Side-chain changes in a nanobody designed against TolA

The target is TolA from Pseudomonas: MEAARKSTEEKKAQALADLLSDTPQRQQALADEQGDEVAGSFDDLIRARAAEGWARPPSARKNMTVVLQIGMLPDGTVTSVTVAKSSGDGPFDSSAVAAVKNIGRLTEMQGMKPSDFNPYRSFKMTFTPEDLAL

The starting nanobody, numbered sequentially rather than by an antibody scheme: EVQLVESGGGLVKPGGSLRLSCAASGFMFEYAIMAWFRQAPGKEREFVSKITHRGSTEYADSVKGRFTISRDNAKNSLYLQMNSLRAEDTAVYYCAREPGLRPGGRPIWGQGTLVTVSS

Co-folded model of the target and the binder:
């Protein structure tokens, strides 16, 4: 049992991070949930739709991460997708960009309150091949 | 407001069964990746099972073959059918939504439901 190696808070944080990282998740033991409450509503939709349109390049490997900068309009249209931080693999980066661009429009976002939409006007998302394979 | 509310916990004898439920609200449940975690007294919270929006499932080795995760998107509900329960399964069980892929994304947790497996 490793419970006594770290303070209670560090132990909870580390355990959650380790378990959630194996399932692309983040810790909650130390988190203020208000920070994710509204923005998280559409992150799942964006991930799901990008995954639907993703074509895996032969070079895609576990642990590649690309950070994309994404722009959207209130009607759910994806207006821009650029690489903010490369994975180091051009084919994977390009495939992720194409997957997000292929979303086109998320009609589910229509009718959002402006405060709920504003975080999606210009934002970053991190993608791994595992996220896009889901 | 995002909420996850677990139910179905209780006292059960070894070899028994329980079905846990998690009612979700405040987000588009059908697109979420959902999971169950558990925490036994004096131990770290550990992964139990996960289900993707497409229905693919994953289980911790300790529960494979005994536990079944499922979802009902029409009811915004996540379930865990627990069979052949053992004393080692005694824990608080937590429903979780996998965090978003944006910087600072955090999982959303329910408050938990207690499962006690005892003679």
């Amino acid at each position: 049992m490793e419970a006594a190696r770290k303070s209670t808070e560090e132990k909870k944080a580390q355990a959650l991070a380790d378990l959630l990282s194996d399932t692309p998740q983040r810790q909650q033991a130390l988190a203020d949930e208000q920070g994710d409450e509204v923005a998280g509503s559409f992150d799942d939709l964006i991930r799901a739709r990008a995954a639907e349109g993703w074509a895996r390049p032969p070079s895609a490997r576990k642990n590649m991460t690309v950070v994309l900068q994404i722009g959207m309009l209130p009607d759910g249209t994806v207006t821009s997708v650029t690489v903010a931080k490369s994975s180091g693999d051009g084919p994977f980066d390009s495939s992720a960009v194409a997957a997000v661009k292929n979303i086109g429009r998320l009609t589910e976002m229509q009718g959002m309150k402006p405060s709920d939409f504003n975080p999606y006007r210009s934002f970053k998302m991190t993608f791994t091949p595992e996220d896009l394979a889901l | 407001e995002v909420q996850l509310v677990e139910s179905g916990g209780g006292l059960v004898k070894p070899g028994g069964s329980l079905r846990l439920s998690c009612a979700a609200s405040g987000f588009m449940f059908e697109y979420a990746i959902m999971a169950w975690f558990r925490q036994a007294p004096g131990k770290e919270r550990e992964f139990v099972s996960k289900i993707t929006h497409r229905g693919s499932t994953e289980y911790a080795d300790s529960v494979k073959g005994r536990f079944t995760i499922s979802r009902d998107n029409a009811k915004n509900s996540l379930y865990l059918q627990m069979n052949s329960l053992r004393a080692e399964d005694t824990a608080v069980y937590y429903c979780a939504r996998e965090p978003g892929l944006r910087p600072g994304g955090r999982p959303i947790w329910g408050q938990g439901t207690l499962v006690t497996v005892s003679s």

All structures and outcomes here are computed predictions, and none has been tested by experiment.

Is any binding penalty predicted from Met28Thr/Arg102Leu in the binder? Yes, a large one, so the starting nanobody remains the working design. In CDR1, Met28 rests against target Phe42 and Leu45. In CDR3, Arg102 forms a salt bridge with target Asp43, touches Phe123 and hydrogen-bonds to the Pro119 backbone. Leucine cannot make those polar links, but the variant has no reliable placement, and neither change can be blamed alone.

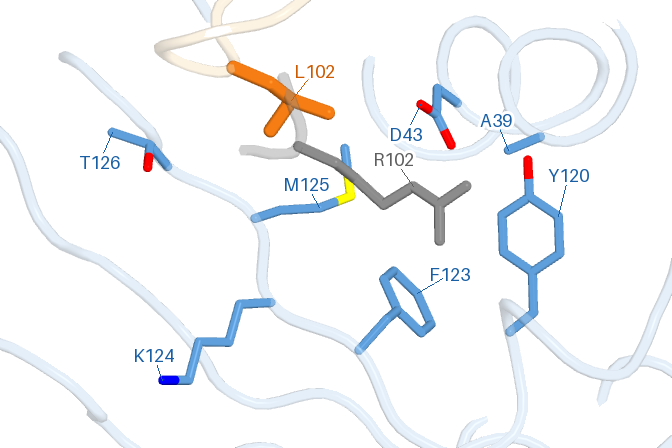
Arg102Leu is laid onto the earlier pose, with the old side chain gray, the new one orange, and target residues, including Asp43 and Phe123, blue. Only one of the repeated predictions is pictured each time, with dashes for its possible hydrogen bonds; some don't hold up in repeat predictions, and the text doesn't count them.

What is the predicted binding outcome of Tyr31Ile? A reduction. This CDR1 tyrosine lies against target Asp44 and Leu45 and hydrogen-bonds to Arg49. Losing its ring and hydroxyl probably costs those interactions, although the variant's position on the target is uncertain.

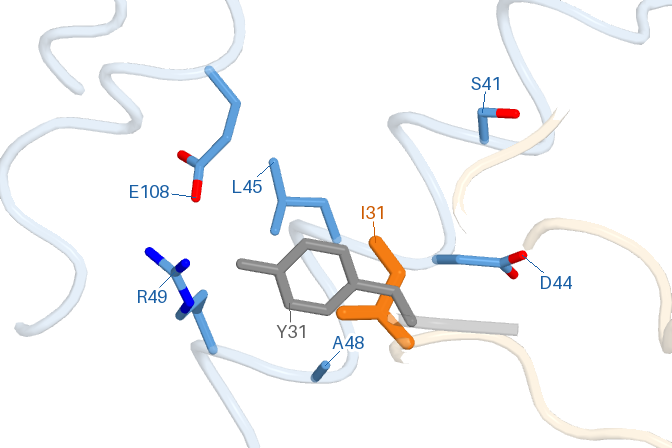
Tyr31Ile is shown with target Asp44, Leu45 and Arg49.

After Ala32Val/Gly104Asp, is the binder expected to attach better than before? No, far less well. Ala32 in CDR1 only grazes target Asp44, and Gly104 in CDR3 has no consistent partner. With no trustworthy structure for the variant, the contacts leave this result unexplained.

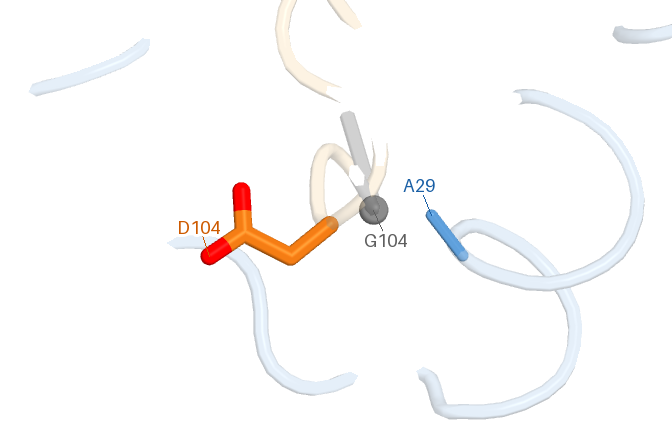
Gly104Asp is shown with target Ala29.

Would Arg97Lys make the binder hold the target any differently? Yes, more strongly in the prediction, and it enters the working design. Arg97 in CDR3 merely brushes target Gly40, Ser41 and Asp44, whereas lysine forms a salt bridge with Asp44 as the binder shifts. Both side chains are positive, so the gain probably comes from better placement of the charge.

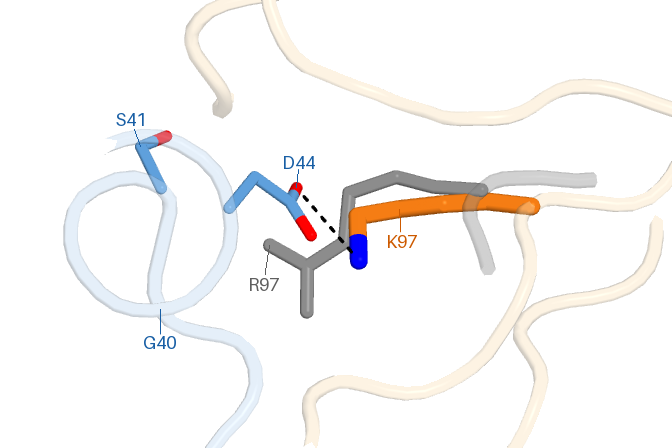
Arg97Lys is shown with target Gly40, Ser41 and Asp44.

Any modelled binding penalty from Tyr31Asn/Arg106Asn? Yes, a heavy one. Binder Tyr31 covers target Asp44 and Leu45, while Arg106 in CDR3 pairs with target Glu37. Asparagine offers neither a broad ring nor a charge, so either loss could matter, but the new contacts cannot be reliably predicted.

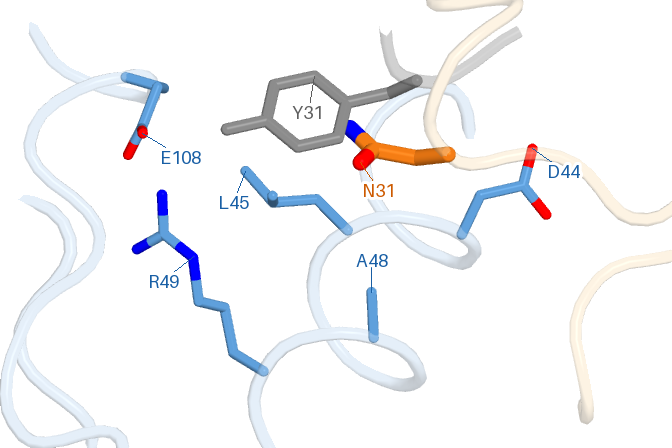
Tyr31Asn is shown with target Asp44, Leu45 and Ala48.

What does Gly105Arg do to predicted binding? It improves it, and the change is kept. This CDR3 glycine has no lasting contact, but arginine forms salt bridges with target Glu37 and Asp43. The binder repositions, its His53 gaining a hydrogen bond to target Arg47 and its Arg102 losing the bridge to Asp43. A long, positive side chain appears to suit this acidic patch.

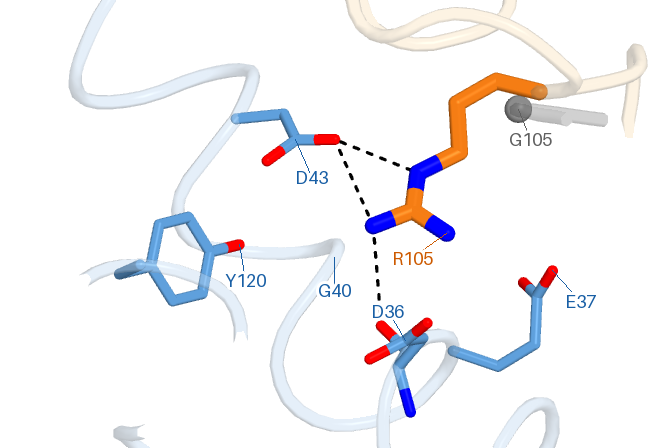
Gly105Arg is shown with target Glu37 and Asp43.

Does the modelled binder attach better after Arg105His? No, less well. Histidine replaces the salt bridges to target Glu37 and Asp43 with a hydrogen bond to Asp43. In the shifted complex, binder Arg102 regains its Asp43 bridge but loses its bond to the target's Pro119 backbone. Shorter and mostly neutral, histidine seems a poorer partner for these acids.

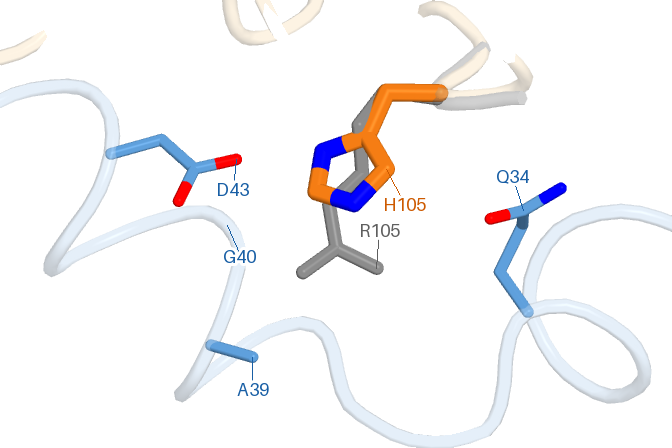
Arg105His is shown with target Gly40 and Asp43, the old binder laid onto the new pose.

Would Ile33Tyr/Arg54Lys bind any differently from the working design? Yes, it is predicted to bind more strongly, and both changes carry forward. Ile33 in CDR1 touches target Arg47 and Leu134. Tyrosine lies against Arg47 and Asp131, hydrogen-bonding to Arg47 and the backbones of Asp131 and Ala133. In CDR2, Lys54 stays against target Leu134 but trades arginine's bond to that backbone for a salt bridge with Glu52.

As the binder settles, its Ser56 bonds to the Leu134 backbone, its Leu101 and Arg102 reach target Thr126 and Met125 respectively, and its Met28 leaves target Glu108. The added polar links plausibly help, though the two changes cannot be credited separately.

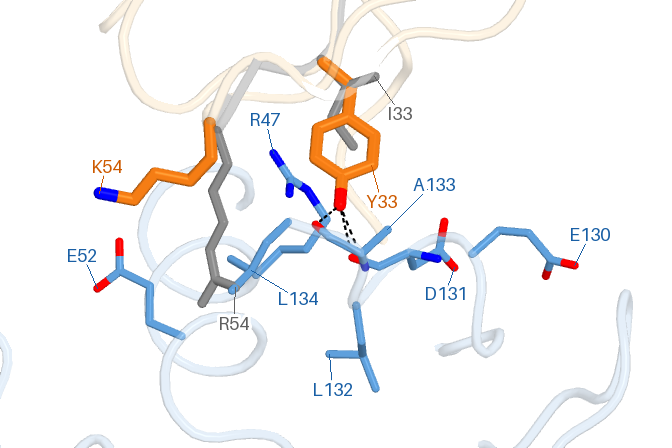
Ile33Tyr/Arg54Lys is shown with target Arg47, Glu52, Asp131 and Leu134, the old binder laid onto the new pose.

Is there a computed binding cost to Arg106Tyr? Yes, there is. Binder Arg106 by now has no stable partner, and tyrosine finds target Thr23. However, the binder moves, its Tyr31 losing a hydrogen bond to target Arg49 and its Arg102 leaving target Met125. Those losses may outweigh the new contact.

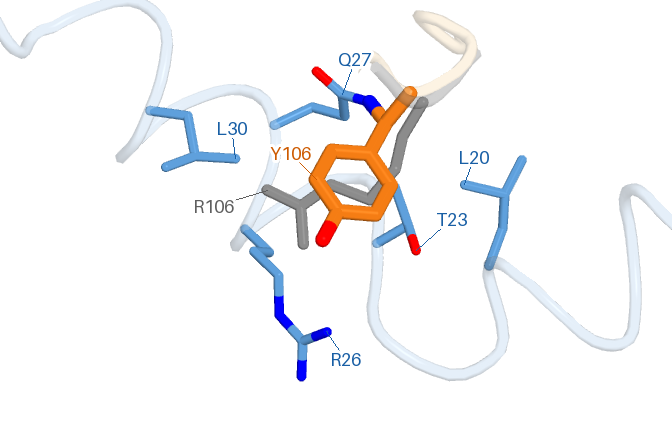
Arg106Tyr is shown with target Thr23 and Gln27, the old binder laid onto the new pose.

What binding outcome is expected from Ser56Gly? An improvement, so it joins the working design. This CDR2 position gives up its hydrogen bond to the target's Leu134 backbone and scarcely reaches that residue. Meanwhile, binder Thr52 meets target Ala133 and binder His53 hydrogen-bonds to target Glu52, although binder Glu98 nears the similarly negative target Asp131. Glycine may let the loop settle into a better overall fit.

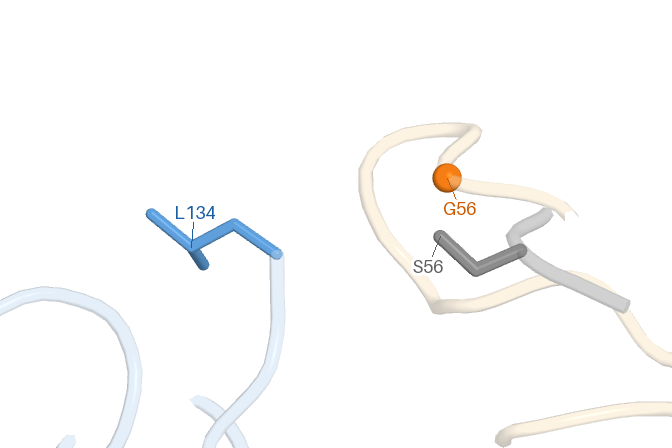
Ser56Gly is shown with target Leu134.

With Lys54Ala, is the binder predicted to attach better? No, about as before, and lysine stays. Alanine keeps the contact with target Leu134 but not Glu52, and binder Arg102 slips away from target Tyr120. The lysine, which at this stage touches Glu52 without a salt bridge, apparently adds little.

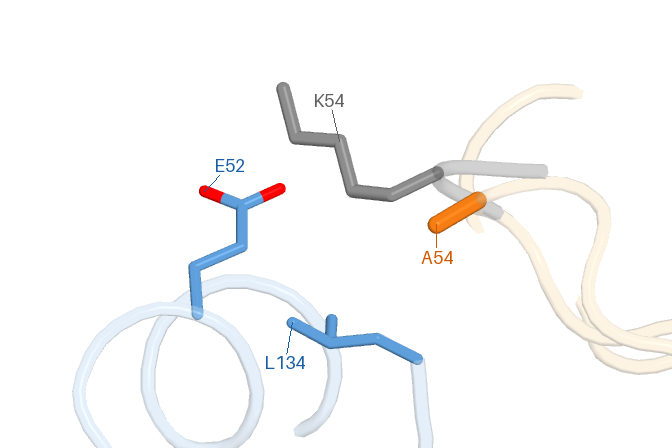
Lys54Ala is shown with target Glu52 and Leu134.

Would Phe27Ile/Leu101Val alter the binder's hold? Yes, the modelled hold is weaker. Neither residue at CDR1 position 27 steadily touches the target. In CDR3, Val101 retains leucine's contacts with target Arg47, Met125, Phe127 and Asp131 and its backbone hydrogen bond to Thr126, but no longer packs against Thr126. Binder Lys54 regains its bridge to target Glu52. Valine's shorter reach could be responsible, as could a disturbed CDR1 shape.

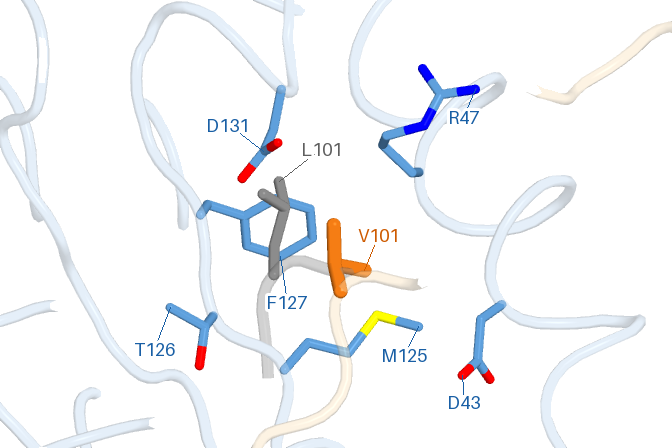
Leu101Val is shown with target Met125, Thr126 and Phe127.

Any predicted binding penalty from Ile108Tyr? None, and no bonus either, so it is not kept. Ile108 in CDR3 skims target Glu33 and Glu37. Tyrosine leans on target Val38, and binder Arg102 gains a hydrogen bond to target Tyr120, showing that extra contacts need not bring a gain.

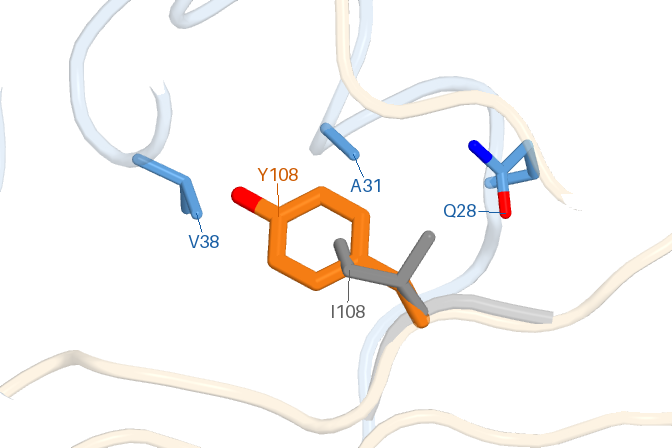
Ile108Tyr is shown with target Val38, the old binder laid onto the new pose.

What is the computed binding outcome of Tyr33Thr/Gly100Tyr? A large reduction. Threonine loses Tyr33's hydrogen bonds and hardly reaches target Arg47. In CDR3, Tyr100 presses against target Ala39, Gly40, Asp43 and Asp44, where glycine made only glancing contact. Binder Tyr31, Thr52 and His53 lose links to target Ala48, Ala133 and Glu52 respectively. Both the missing bonds and the added bulk may unseat the binder.

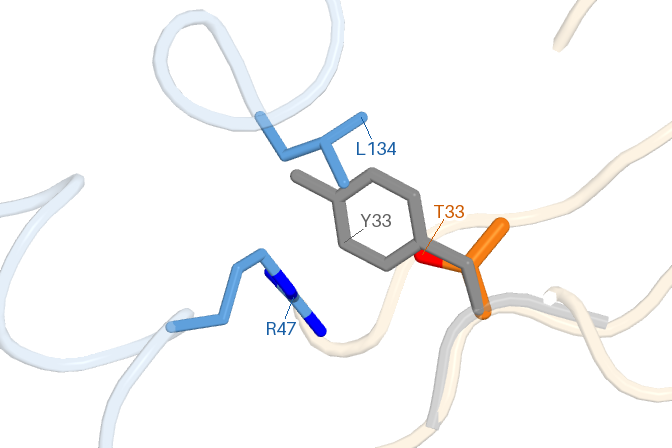
Tyr33Thr is shown with target Arg47 and Leu134, the old binder laid onto the new pose.

After His53Glu, should the binder attach better than before? No, it is predicted to attach far less well. Both residues at this CDR2 position touch target Ala48, but glutamate exchanges the hydrogen bond to Glu52 for a salt bridge with Arg47, while binder Lys54 bridges to Glu52. These contacts do not readily explain so large a loss, though repulsion from target Glu52 is possible.

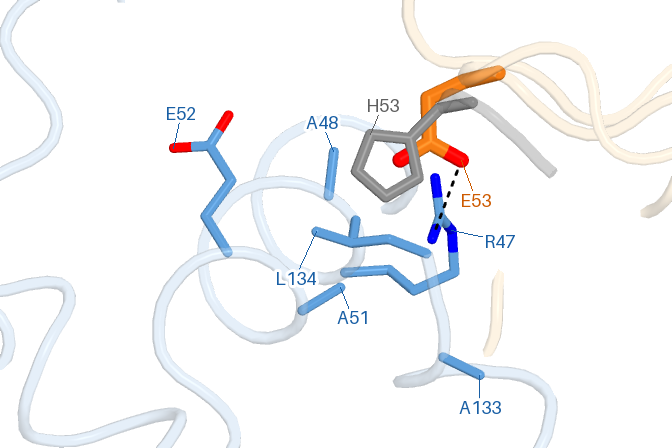
His53Glu is shown with target Arg47, Ala48 and Glu52.

The best design overall carries Ile33Tyr/Arg54Lys/Ser56Gly/Arg97Lys/Gly105Arg, has a confidently modelled interface and is predicted to bind far better than the start: EVQLVESGGGLVKPGGSLRLSCAASGFMFEYAYMAWFRQAPGKEREFVSKITHKGGTEYADSVKGRFTISRDNAKNSLYLQMNSLRAEDTAVYYCAKEPGLRPGRRPIWGQGTLVTVSS

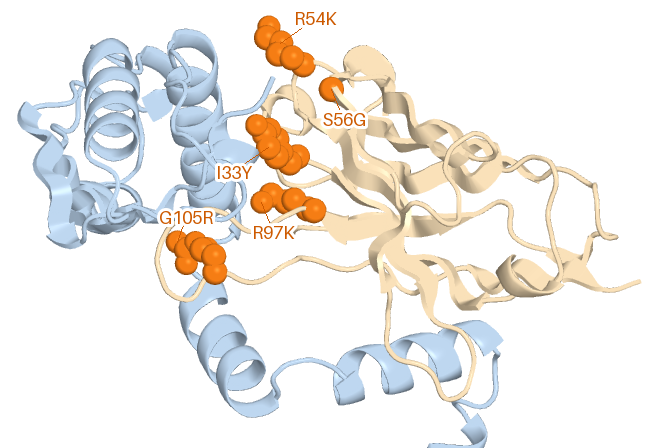
The final complex shows the target in pale blue and the binder in pale orange, with changed side chains as orange spheres.

The predictions favor positive binder side chains facing target Asp43 and Asp44: lysine at 97 and arginine at 105, alongside Arg102. They favor tyrosine at 31, against target Leu45 and Arg49, histidine at 53 and glycine at 56. Binder Tyr33 bonds to target Arg47 and the C-terminal backbone, while binder Leu101 and Arg102 cover the target strand from Phe123 to Phe127, although these three positions are tested only in paired changes. Binder positions 54 and 108 look more tolerant. The predictions argue against shrinking the CDR1 tyrosines, placing glutamate at 53 or histidine at 105, and adding a bulky ring where its new contacts come at the expense of established ones.